The target is the bacterial bleomycin resistance protein.

Target sequence: MRQTVIPQLRVLSAERSLPFYVDGLGFSVDWQHQFEPGFPLFLQITREGQTLFLTEHTGDCEVGGAVYLIVPDVDECHRRFRANGVTPTEAPHDTPWGSREMSVTDPDGNRLRFATDAD

Starting nanobody sequence, numbered sequentially: EVQLLESGGGLVQPGGSLRLSCAASGRTSRILLIGWFRQAPGKGREFVATIYTFLPATYYGDSVKGRFTISRDNSKNTAYLQMNSLRAEDTAVYYCAAPRIVKGVISGIESYAYWGQGTQVTVSS

Structure prediction before any mutation:
Amino acid sequence: MRQTVIPQLRVLSAERSLPFYVDGLGFSVDWQHQFEPGFPLFLQITREGQTLFLTEHTGDCEVGGAVYLIVPDVDECHRRFRANGVTPTEAPHDTPWGSREMSVTDPDGNRLRFATDAD
Amino acid sequence: EVQLLESGGGLVQPGGSLRLSCAASGRTSRILLIGWFRQAPGKGREFVATIYTFLPATYYGDSVKGRFTISRDNSKNTAYLQMNSLRAEDTAVYYCAAPRIVKGVISGIESYAYWGQGTQVTVSS
């Protein structure tokens, strides 16, 4: 199965946010672009085949976004995130609709939910 | 991989207008932005304007702000530079350019890897 949608999240500072995404959640930075040094950054990051855009630009999207990421084993994600110092907003739990999910929140209030489907 | 082609240059009187086009071809899905630069005889390349292809951000050089407007038509992979209130000092060869996506930081004029051949704009008093 291949990703066909790339979510974009607004971040206020890539310098502040990247430790959370890279060191905390295990994303890699594919590339980052700015017009000149000191201008807003736009970044592509990927973790285990799932790609997001992060943007410092105004006028495109706003902080407080949410994404739902389907993963093979959310309990493993929890173990790895916890070992990297990330405390979930909600630890792994079962849902009434048949998934097991965990929520984490980035420094700007963007929510990432990681879920393993029962089926 | 990406080819850029300018058109629309020409001779114009001071105070007049011209519209330049920059048509992109090849791997156009990899183009983050299109920028316009110009070079007058005996001078270095000067930044004119830039537009992102995927978000509504534009930037202008100080010497053209308020007189030039950059726009895009992504269905034609084309950026446009509307030049109004032209002055003699706007006389130059105008180039469009785009950066190459590479791993790491992509920033500044050094990141521009794809350049058109240029189109002459002459403002004669």

All structures and binding changes described here are computed predictions, not experimental observations.

The first variant combines T50I in CDR2 with I106L and Y112L in CDR3. Binder Thr50 rests against target Phe35, which Tyr112 only grazes. Binder Ile106 lies on target Trp31 and His33 and forms backbone hydrogen bonds with Gln32 and Gln34. With these mutations, predicted binding weakens. No reliable bound structure emerges, so the cause cannot be traced. The starting design remains the incumbent, the best design so far.

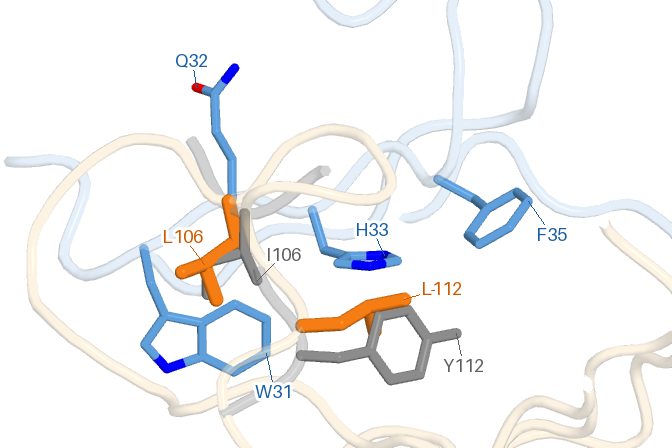
I106L and Y112L near target Trp31, Gln32, His33 and Phe35, with old side chains gray, new ones orange and target residues blue. Here and below, any dashes link polar atoms that lie close in one sampled model; the text goes by what most predictions agree on, which may be fewer bonds.

G104Q replaces a CDR3 glycine whose backbone hydrogen-bonds to that of target Gln32. If this mutation is made, the binder is expected to bind worse, so Gly104 stays. The placement of the binder is again uncertain. Glycine allows backbone angles that other residues resist, and the loop may need them here.

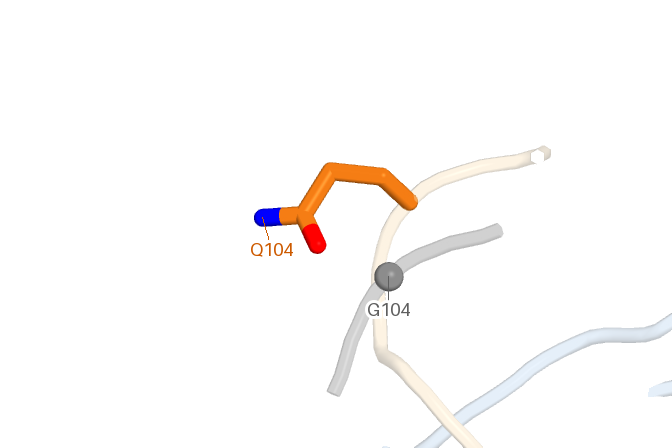
The G104Q site, with no target residue near enough to be drawn.

L55I changes a CDR2 leucine that sits against target Phe42, His57 and Asp60. The binder bearing L55I is predicted to stick better and becomes the incumbent. Ile55 keeps the same partners, while binder Tyr52 gains contact with target Phe35 and Phe42, although some CDR3 backbone bonds are lost. Isoleucine branches closer to the backbone than leucine, which may seat CDR2 more snugly.

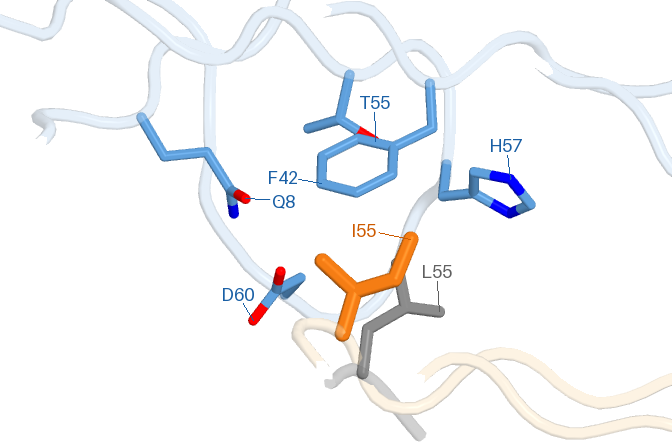
L55I among target Gln8, Phe42, Thr55, His57 and Asp60.

The next variant pairs P56S with K103D. Binder Pro56 leans on target Asp60, and Lys103 in CDR3 brushes target Val29 and Asp30. Applied to the incumbent, the pair disfavors binding in the model and is dropped. Ser56 hydrogen-bonds to Asp60 through both backbone and side chain, but Asp103 brings a negative charge near target Asp30. Repulsion there could outweigh the new bonds.

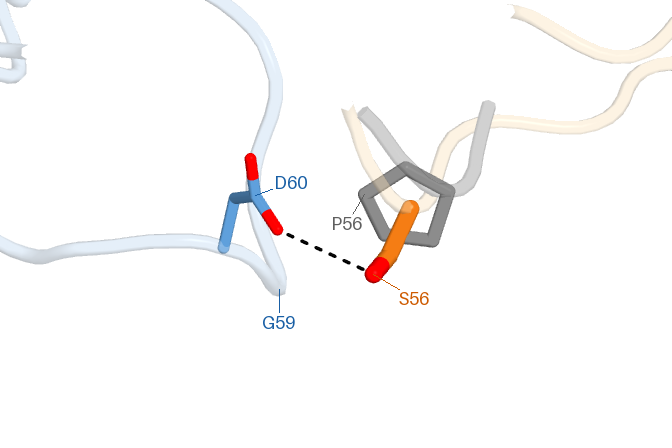
P56S beside target Gly59 and Asp60.

P56S is now combined with I109L, at a CDR3 position with no lasting target contact. Upon these mutations, the complex is predicted to form more readily, and both are kept. Ser56 again bonds to target Asp60, using a hydroxyl and a backbone NH that proline lacks, while Leu109 stays clear of the target. The serine is the plausible contributor, and K103D the likely earlier liability, but neither is tested alone.

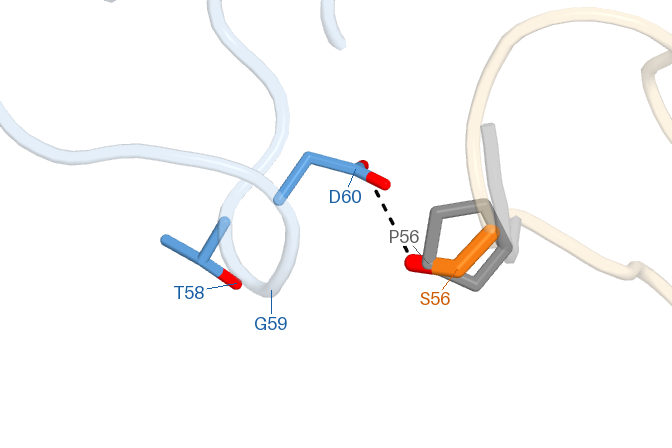
P56S with target Thr58, Gly59 and Asp60.

T50I and G108Y both alter neighbors of target Phe35: binder Thr50 touches the residue, and Gly108 hydrogen-bonds to its backbone. With this pair, computed binding weakens sharply, and the incumbent stands. Ile50 still meets Phe35, and Tyr108 reaches target Gln34, Glu36 and Pro37, but binder residues 104 to 106 lose their backbone bonds to target Gln32. The bulky ring may pull CDR3 off the target strand, though T50I could share the blame.

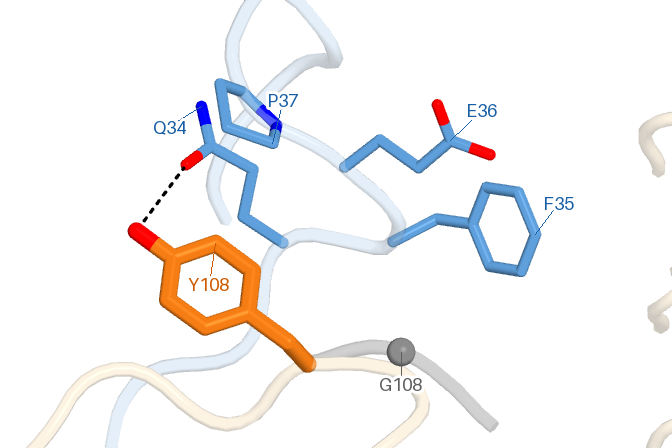
G108Y against target Gln34, Phe35, Glu36 and Pro37.

A57V enlarges a CDR2 alanine that contacts target His57. If it is made, the binder is expected to bind about equally well, so Ala57 is retained. Valine meets the same histidine and finds no new partner, suggesting that the extra bulk fits but has little to fill.

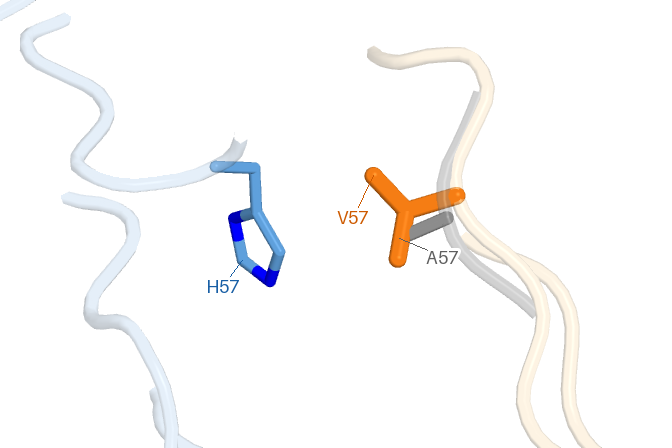
A57V next to target His57.

Y52A and F54V remove aromatic rings from CDR2. Binder Tyr52 hydrogen-bonds to target His33 and nestles among His33, Phe42 and His57, while Phe54 lies against target Phe42 and Phe53. The binder bearing both mutations is predicted to stick far worse and is discarded. Val54 keeps its partners, but Ala52 makes no lasting contact. The missing tyrosine is probably the larger cost, although the two effects are not separated.

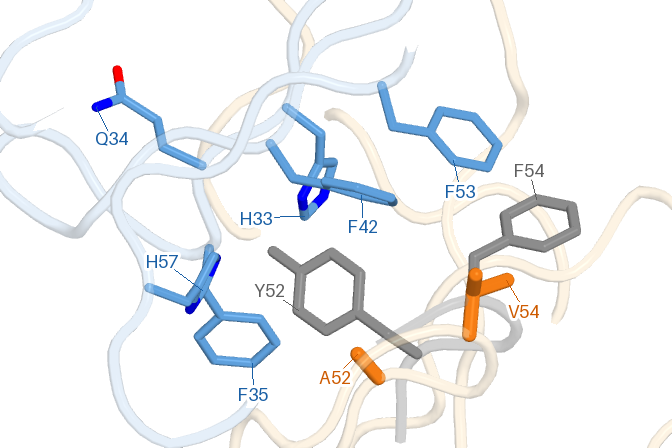
Y52A and F54V facing target His33, Gln34, Phe35, Phe42, Phe53 and His57.

P99I replaces a proline near the start of CDR3 that has no persistent target contact. Applied to the incumbent, it favors predicted binding and is adopted. Ile99 only skims target His33, but binder Gly104 gains a backbone bond to target Asp30, while bonds to Gln34 disappear. The benefit may be indirect, with the loop settling differently once the proline constraint is lifted.

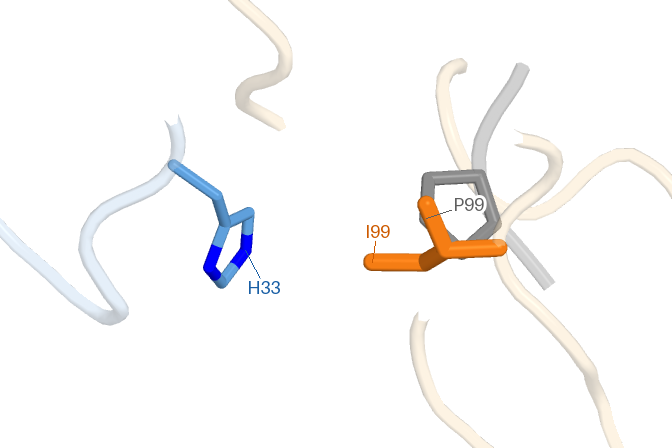
P99I near target His33.

I55T puts a smaller, polar residue where binder Ile55 meets target Phe42, His57 and Asp60. Upon this mutation, the modelled complex forms less readily, so Ile55 stays. Thr55 hydrogen-bonds to Asp60 but loses His57, and binder Leu32 and Tyr52 lose contact with target Phe42. Threonine branches as isoleucine does, so the site seems to need nonpolar bulk as well as shape.

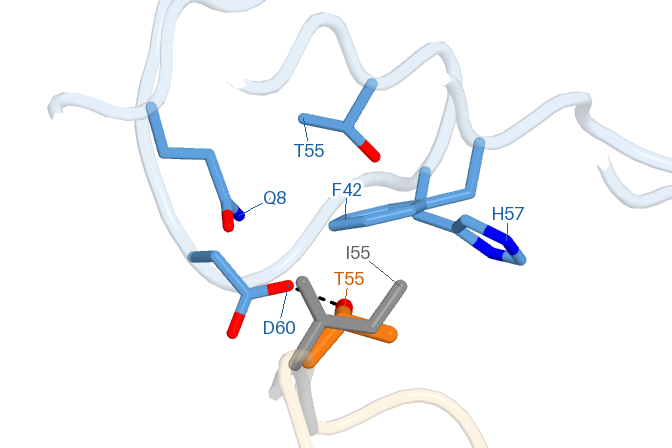
I55T among target Gln8, Phe42, Thr55, His57 and Asp60.

V102T changes a CDR3 valine in glancing contact with target Asp30 and Trp31. With V102T, predicted binding holds about steady, and the incumbent is unchanged. Threonine makes the same light contacts. A hydroxyl probably matters little at such a peripheral position.

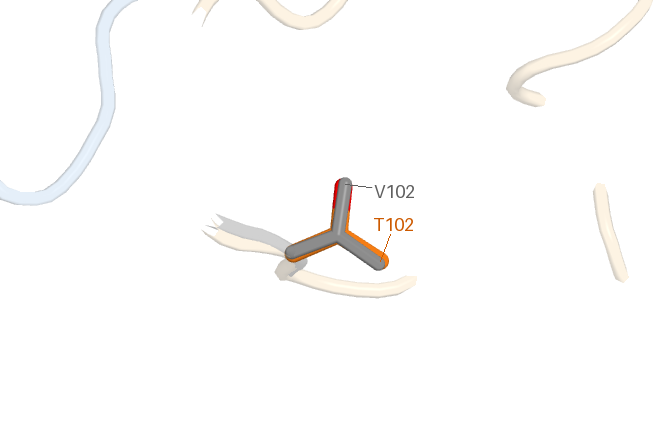
The V102T site, with no target residue within drawing range.

I106K introduces a charge where binder Ile106 covers target Trp31 and His33. If it is made, the binder is expected to bind worse, and the mutation is rejected. Lys106 keeps the backbone bond to target Gln32 but no longer packs against either ring. A flexible, charged side chain seems a poor cover for this aromatic surface.

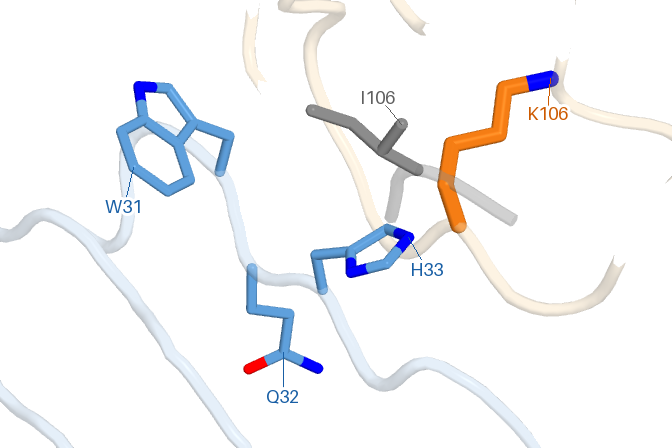
I106K by target Trp31, Gln32 and His33.

L109A, S111G and Y112F change CDR3 residues that have no sustained target contact in the incumbent. The binder bearing all three is predicted to stick better and takes over. Ala109 touches target Phe35 and hydrogen-bonds to its backbone, Phe112 and binder Leu33 also close around Phe35, and the backbone of binder Ser107 bonds to target His33. Gly111 makes no lasting contact. Smaller, less polar side chains may let the loop approach more closely, but the credit belongs to the group.

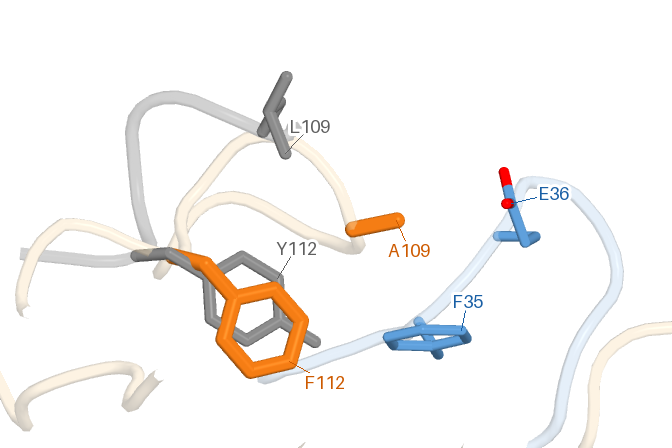
L109A and Y112F near target Phe35 and Glu36, with the old binder superposed on the new pose.

I106V shortens by one carbon the binder side chain lying on target Trp31 and His33. Applied to the incumbent, it disfavors computed binding and is not kept. Val106 retains His33 and the backbone bond to Gln32 but loses Trp31, and binder Ser107 loses its bond to His33. Together with I106K, this suggests that the position needs a nonpolar side chain long enough to span both rings.

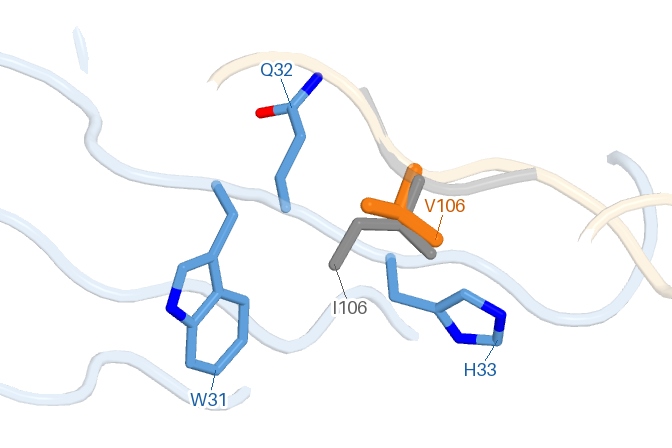
I106V by target Trp31, Gln32 and His33.

G108L adds a side chain to a binder glycine that now passes lightly over target His33, Gln34 and Phe35. Upon this mutation, the complex is predicted to form less readily, so Gly108 remains. Leu108 contacts Phe35, but the flanking binder residues, Ser107 and Ala109, lose their backbone hydrogen bonds to the target. As with tyrosine here, added bulk appears to buy a local contact at the expense of the loop's fit.

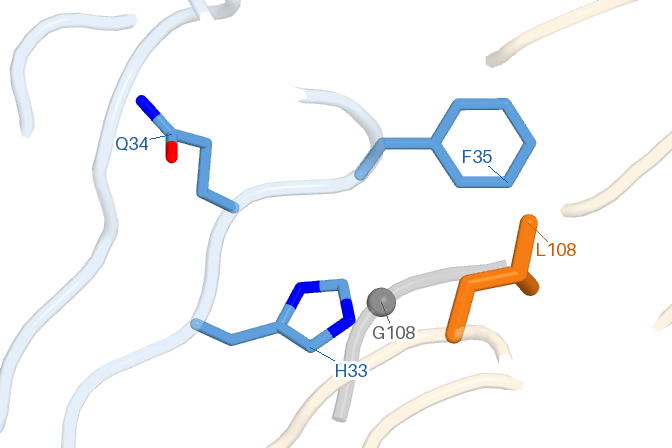
G108L alongside target His33, Gln34 and Phe35.

L32H and I55L alter both CDR1 and CDR2. Binder Leu32 sits among target Trp31, His33 and Phe42, and Ile55 against Phe42, His57 and Asp60. With this pair, predicted binding weakens greatly, and the incumbent is retained. His32 holds no lasting contact and binder Ile106 loses Trp31, while Leu55 keeps its partners. A polar ring probably suits this cluster poorly, but reversing the favorable L55I mutation may also contribute.

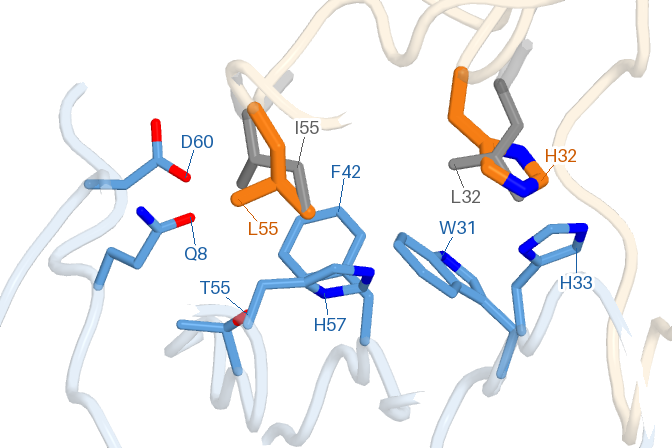
L32H and I55L with target Gln8, Trp31, His33, Phe42, Thr55, His57 and Asp60.

The best design overall carries L55I, P56S, P99I, I109A (by way of leucine), S111G and Y112F. It is predicted to bind far better than the starting nanobody, and its interface is modelled with confidence.

Final sequence: EVQLLESGGGLVQPGGSLRLSCAASGRTSRILLIGWFRQAPGKGREFVATIYTFISATYYGDSVKGRFTISRDNSKNTAYLQMNSLRAEDTAVYYCAAIRIVKGVISGAEGFAYWGQGTQVTVSS

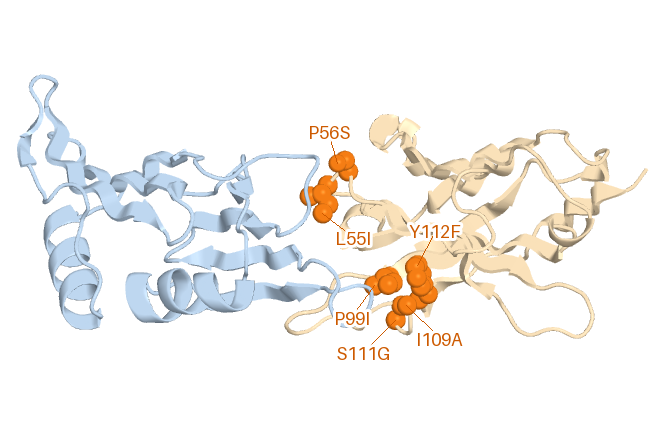
The final complex, with the target pale blue, the binder pale orange and side chains that differ from the start as orange spheres.

The predictions favor a binder that covers this target's aromatic residues with closely fitting, largely nonpolar side chains. Binder Leu32 and Ile106 cover target Trp31 and His33, while Tyr52, Phe54 and Ile55 gather around target Phe42, with the tyrosine also hydrogen-bonding to His33. Isoleucine is the preferred residue among those tried at 55 and 106. Target Phe35 is surrounded by binder Leu33, Phe47, Thr50, Tyr59, Ala109 and Phe112.

The favored polar contacts are CDR3 backbone bonds along target Asp30 to Phe35 and, more tentatively, the bonds from binder Ser56 to target Asp60. Glycine is preferred at binder positions 104 and 108, and isoleucine over proline at 99, whereas 57 and 102 tolerate conservative changes. The predictions argue against bulk at those glycines, against shrinking or adding polarity to the side chains that cover the aromatic patch, and possibly against a negative charge near target Asp30.